# Designing a minibinder against a Leptospira glycosyltransferase domain protein

The target is the glycosyltransferase family 28 N-terminal domain-containing protein from Leptospira interrogans.

Target sequence: MKSIVIVAGGTGGHISPGVALAEVLTELKEKIGYENLYLYSLVRNKNNPDLEQAPCPVLWHNLPPLSSNFFLFPIRYTIQIIKTFFIFKKLNIDVVIGMGGYSTVSSILYGIFFRKKSICVNKIQFQEM

Starting binder sequence: DDEEIAEEMFRRMYEAAEEKAKKEPGDEEEWVKALAEIAFIAINLYFVRRRANGDDGEEVAYVTVYD

All structures and outcomes here are predictions, with no laboratory measurement behind them.

## E58I

What happens when the binder's loop residue Glu58 becomes isoleucine? The substitution is computed to be neutral and is not kept. Both residues make a backbone hydrogen bond with target Phe126. Isoleucine adds packing against target Glu128, while binder Val60 and Val63 lose contact with target Phe126 and Ile119, respectively, so gains and losses may cancel.

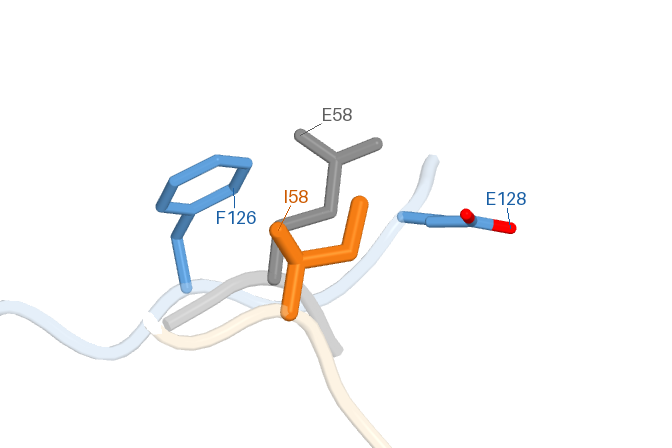
E58I beside target Phe126 and Glu128, with the old side chain gray, the new one orange and target residues blue. In every panel, a dashed line is a polar contact in that particular model; the discussion ignores those that don't recur across predictions.

## E28Q, E59R and V60L

How does the binder fare with E28Q in its second helix and E59R and V60L in its strand? This variant is computed to be unfavorable and is dropped. Originally, Glu28 touches target Lys2, Glu59 touches target Gln125, and Val60 pairs its backbone with target Ile124. The altered binder cannot be placed reliably, which leaves the cause unknown.

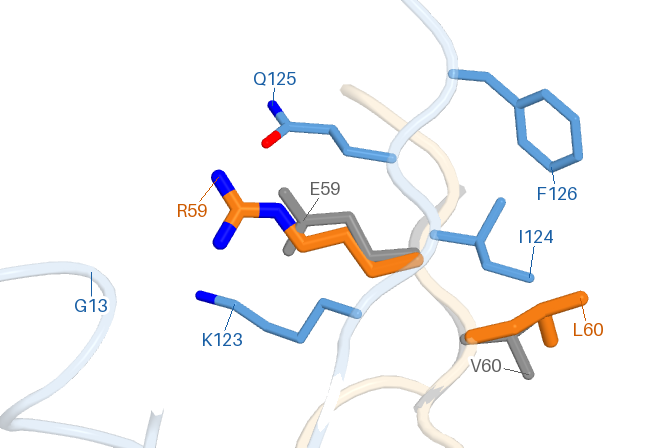
V60L and E59R near target Lys123, Ile124, Gln125 and Phe126.

## V60D, Y62Q and V63W

What if the strand takes V60D, Y62Q and V63W together? The combination is computed to be unfavorable, so the starting design stands. The original side chains lie against target Phe126, Asn122, Ile124 and Ile119. Aspartate generally suits strands poorly and tryptophan needs room, but without a trustworthy model of this complex, both explanations are guesses.

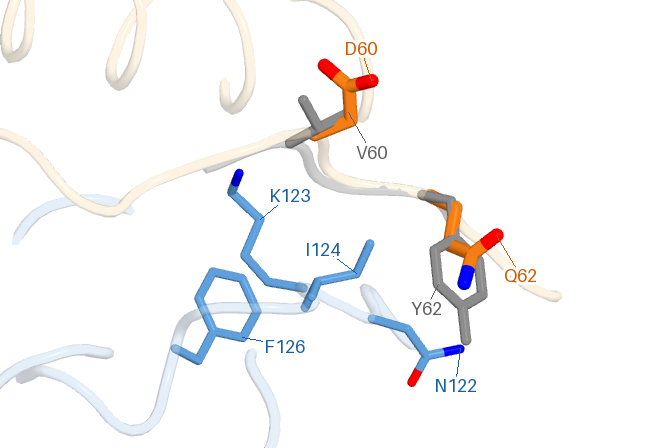
Y62Q and V60D alongside target Asn122, Lys123, Ile124 and Phe126.

## Y46H

Does it matter if Tyr46, in the binder's second helix, becomes histidine? Y46H is computed to be favorable and gives the best design so far. Histidine preserves the packing against target Ser16, Pro17 and Ala20 and adds a hydrogen bond to Ser16. The smaller ring probably brings a polar atom within reach of the serine.

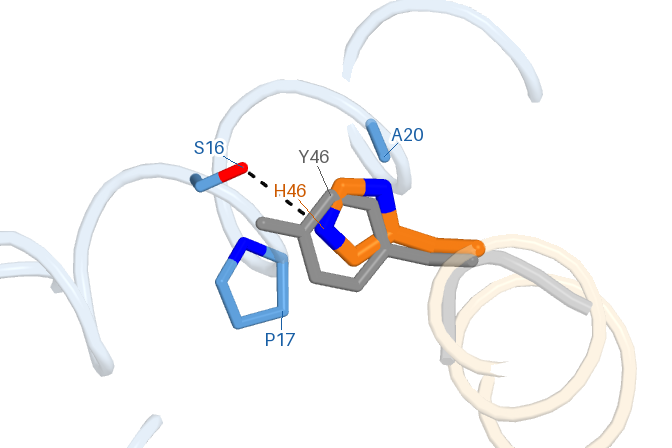
Y46H with target Ser16, Pro17 and Ala20.

## K20F, V32T and E58N

What comes of K20F in the first helix, V32T in the second and E58N in the loop? The set is computed to be favorable, and all three are carried forward. Phe20 reaches the nonpolar target Ile32, whereas lysine had no lasting partner. Thr32 retains valine's contacts with target Lys117 and Ile119. Asn58 adds hydrogen bonds to target Gln125 and the Phe126 backbone. Either the packing or the bonds could contribute, but neither is tested alone.

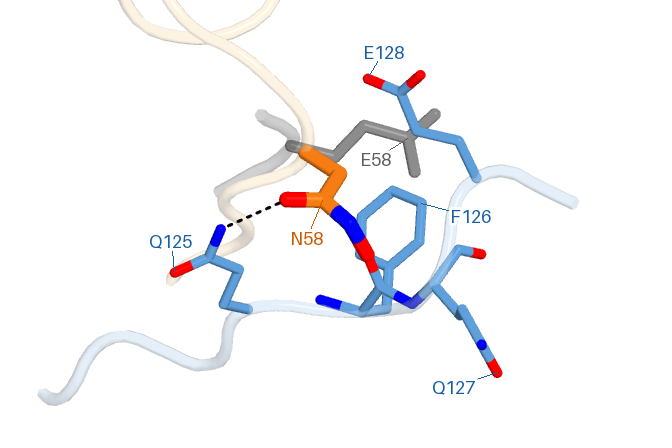
E58N with target Gln125, Phe126, Gln127 and Glu128.

## M13F and F47Q

How about M13F in the first helix with F47Q in the second? The pair is computed to be strongly unfavorable and is discarded. Phe13 keeps methionine's contact with target Val24 and adds Leu28, but Gln47 only grazes target Pro17 and Lys123, where phenylalanine rested. Binder Glu18 also loses its salt bridge to target Lys31, and binder Ile43 its contact with target Leu21. Losing the ring at 47 is a plausible cause, though added bulk at 13 may matter too.

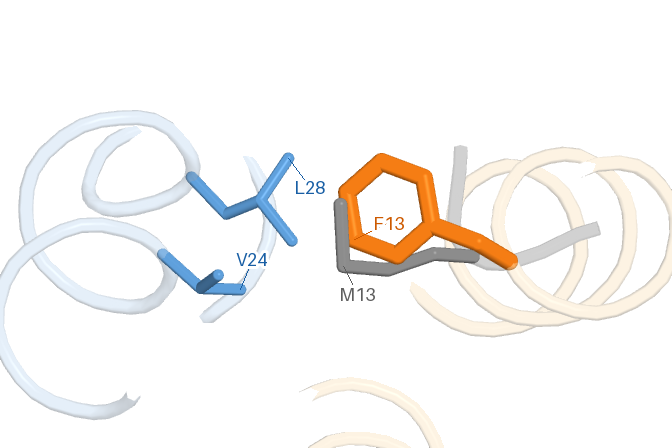
M13F next to target Val24 and Leu28.

## Y62N, T64L and D67Y

What do Y62N and T64L in the strand do alongside D67Y at the binder's tail? Their joint effect is computed to be unfavorable, and none is retained. Backbone bonds to target Asn122 and Cys120 survive, as does the tail's contact with target Lys117. Position 62 stops packing against target Asn122 and Ile124, and binder Val63 loses target Ile119 and Val121. Which loss matters, if any, is unresolved.

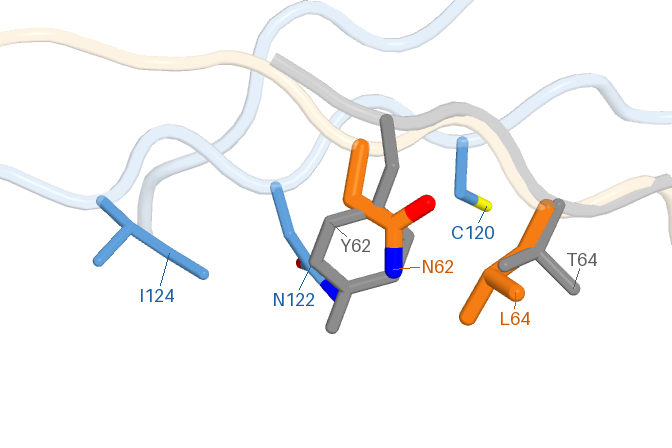
Y62N and T64L opposite target Cys120, Asn122 and Ile124.

## Y66F

What if Tyr66, in the binder's strand, sheds its hydroxyl? Y66F is computed to be neutral, and tyrosine stays. Either residue lies against target Cys120 and pairs its backbone with target Ser118, suggesting that the hydroxyl contributes little.

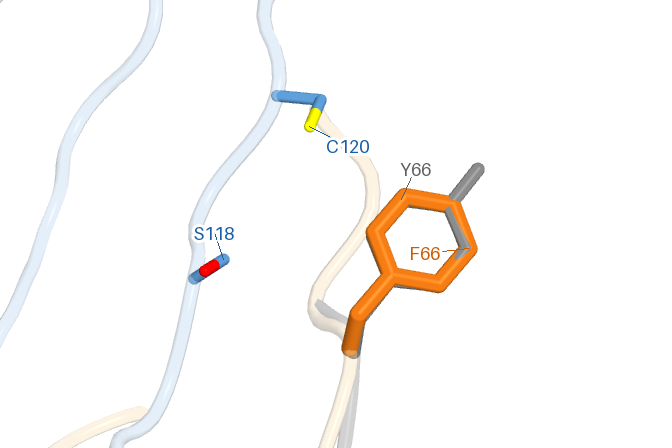
Y66F with target Ser118 and Cys120.

## R50V

How does valine compare with Arg50 in the binder's second helix? The exchange is computed to make little difference and is not adopted. Arginine only brushes target Ser16 and valine has no consistent contact, so this position seems peripheral.

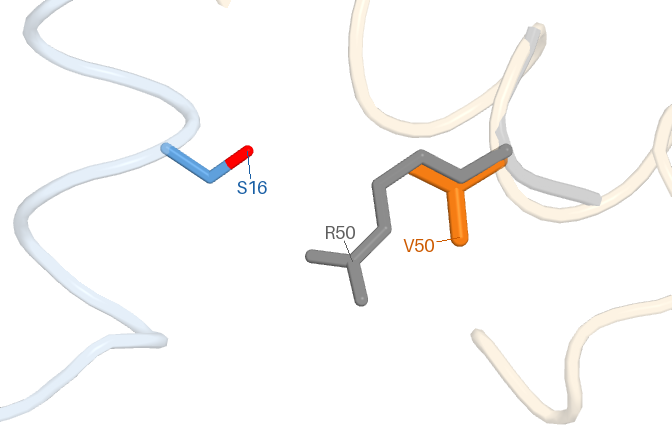
R50V near target Ser16.

## E18D and E59L

What follows from E18D in the first helix and E59L in the strand? This variant is computed to be favorable and becomes the best design so far. The shorter Asp18 maintains the salt bridge to target Lys31. Position 59 trades a salt bridge with target Lys123 for packing against Gln125. Exposed salt bridges often contribute little, which could make that trade worthwhile, but the two substitutions are not tested separately.

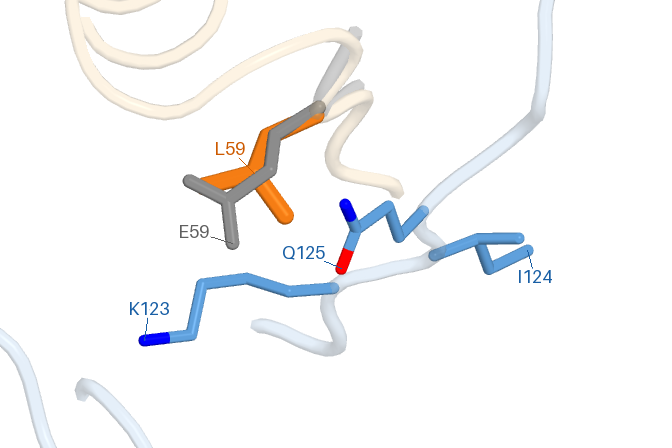
E59L beside target Lys123, Ile124 and Gln125.

## G26D and Y62T

Where do G26D, in the loop between the helices, and Y62T, in the strand, leave the binder? Together they are computed to be favorable, and both are kept. Position 26 has no stable target contact before or after. Thr62 holds the backbone bond to target Asn122 but gives up tyrosine's packing against Asn122 and Ile124. The contacts do not explain the gain, although threonine's preference for strands might play a part.

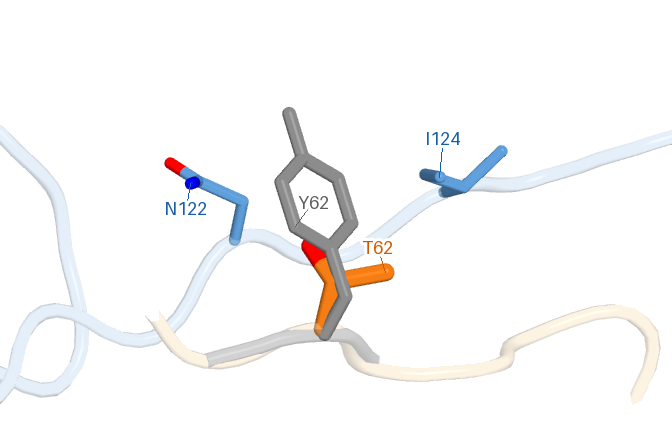
Y62T opposite target Asn122 and Ile124.

## M13V, T32K and H46T

What if the helices receive M13V, T32K and H46T? The result is computed to be highly unfavorable and is set aside. Beforehand, Met13 touches target Val24, Thr32 meets target Lys117 and Ile119, and His46 bonds to target Ser16. No dependable arrangement emerges afterward. Shorter side chains might fall short of their partners, and Lys32 might repel target Lys117.

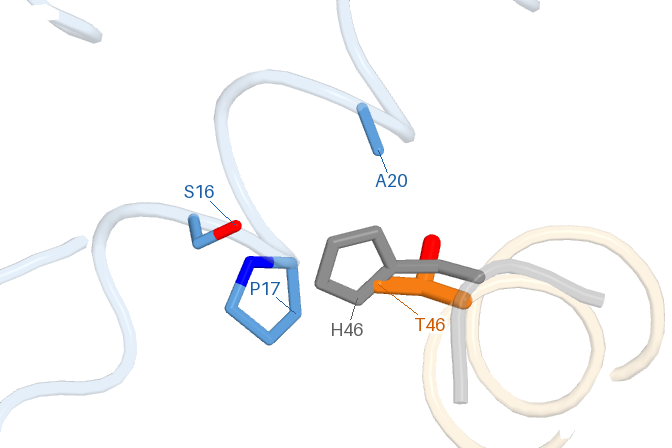
H46T with target Ser16, Pro17 and Ala20.

## A42V and I43V

How does the second helix respond to A42V and I43V? This pairing is computed to be unfavorable and is not kept. Val42 adds target Leu21 to alanine's contact with Val24, but Val43 loses target Leu21 and Met99, retaining only Val121. Isoleucine's reach into this nonpolar patch may be worth more than extra bulk next door.

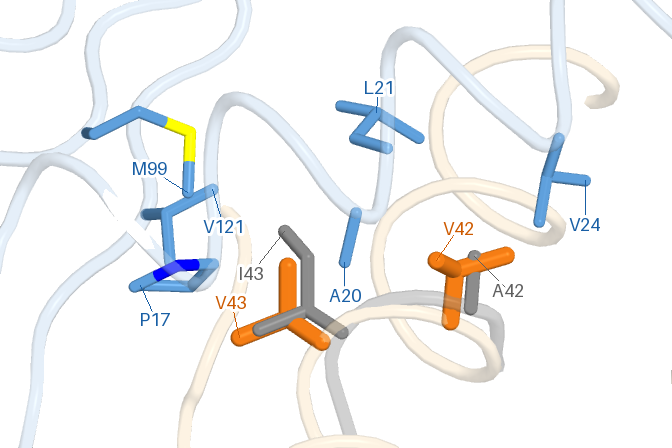
I43V and A42V among target Leu21, Val24, Met99 and Val121.

## E28P, L35I and A36L

What about E28P, L35I and A36L, all in the second helix? The trio is computed to be strongly unfavorable and is rejected. Pro28 loses glutamate's contacts with target Lys2 and Lys117. Ile35 meets target Ile4 and Ile32 but lacks leucine's contacts with Leu25 and Ile119. Leu36 touches target Ile119 as alanine did, while binder Thr32 no longer does. The new shapes may disturb the fit around that residue.

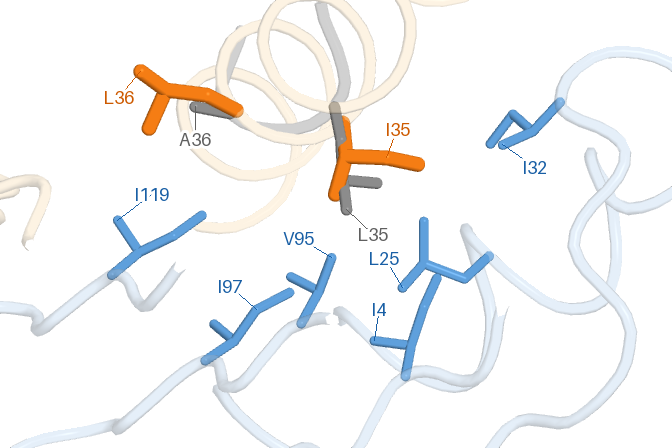
L35I and A36L among target Ile4, Leu25, Ile32 and Ile119.

## E28P

What does E28P do by itself? It is computed to be neutral, and glutamate remains. Proline, often tolerated near the start of a helix, only skims target Lys2 and Lys117. Those contacts therefore seem dispensable, pointing to L35I, A36L or both in the previous variant.

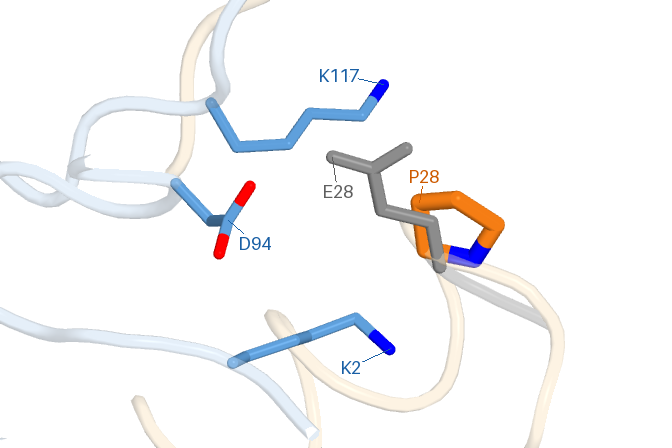
E28P near target Lys2, Asp94 and Lys117.

## W31R

What happens when arginine replaces Trp31 in the binder's second helix? W31R is computed to be unfavorable, so tryptophan stays. Its rings nestle among target Lys2, Ile4, Ile32, Tyr34 and Val95, with a hydrogen bond to the Ile32 backbone. Arginine manages only a faint contact with Ile32, probably because a flexible, charged chain fills this largely nonpolar site poorly.

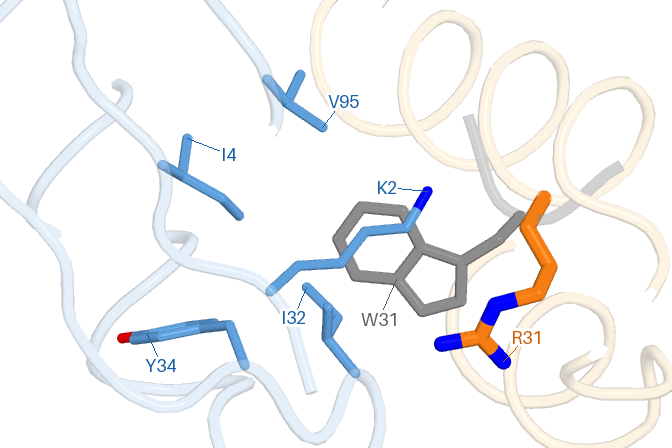
W31R amid target Lys2, Ile4, Ile32, Tyr34 and Val95.

## D67T

And if the binder's terminal Asp67 becomes threonine? D67T is computed to be favorable and joins the best design so far. Threonine still rests against target Lys117 but cannot form aspartate's salt bridge. The charge appears unnecessary, though the contacts offer no reason for the improvement.

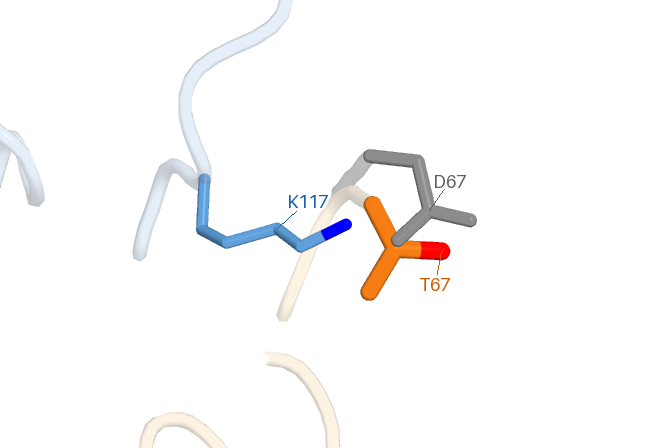
D67T beside target Lys117.

## A6V and L35I

What results from A6V in the first helix with L35I in the second? The variant is computed to be unfavorable, and neither substitution is kept. Position 6 has no regular target partner either way, while Ile35 retains target Ile32 and Ile119 but loses Ile4 and Leu25. Both variants containing L35I lose target Leu25, suggesting that leucine's shape fits better, although L35I is never tested alone.

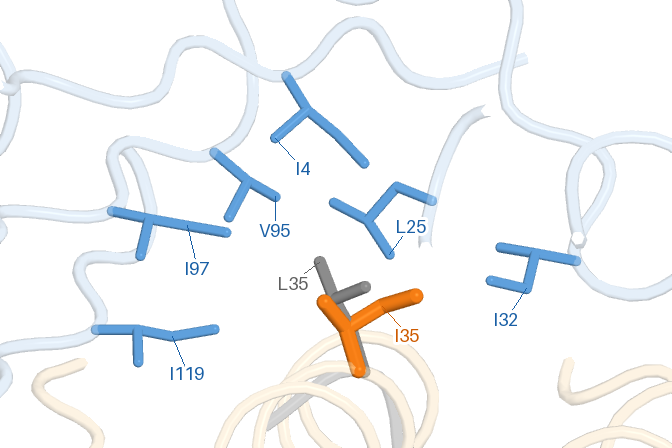
L35I among target Ile4, Leu25, Ile32 and Ile119.

## The resulting design and what the target wants

The best design overall carries E18D, K20F, G26D, V32T, Y46H, E58N, E59L, Y62T and D67T, and is computed to be far more favorable than the start.

Final binder sequence: DDEEIAEEMFRRMYEAADEFAKKEPDDEEEWTKALAEIAFIAINLHFVRRRANGDDGNLVATVTVYT

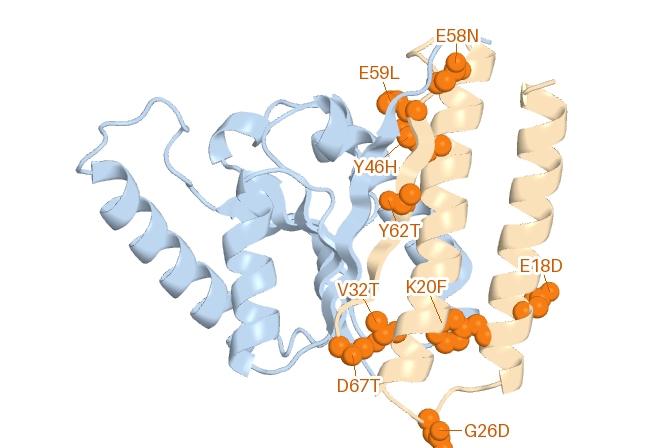
The final complex, with the target pale blue, the binder pale orange and side chains that differ from the start as orange spheres.

The predictions favor a second helix that fits closely against the target's nonpolar surface. On the binder, that means tryptophan at 31, leucine at 35, isoleucine at 43 and phenylalanine at 47, with small residues at 36 and 42 and a hydrogen-bonding histidine at 46. Only the preferences at 31 and 46 rest on single substitutions. In the first helix, the favored design offers an acid at 18 to target Lys31 and an aromatic ring at 20 to target Ile32.

Binder positions 58, 60, 62, 64 and 66 pair with the target's backbone from Phe126 to Ser118. Here the favored combinations include asparagine at 58, leucine at 59 and threonine at 62, and threonine at 67 is favored by itself.

The predictions argue against arginine at 31 and, less directly, against shortening 43, removing the ring at 47, reshaping 35 and 36, or replacing the valine at 60.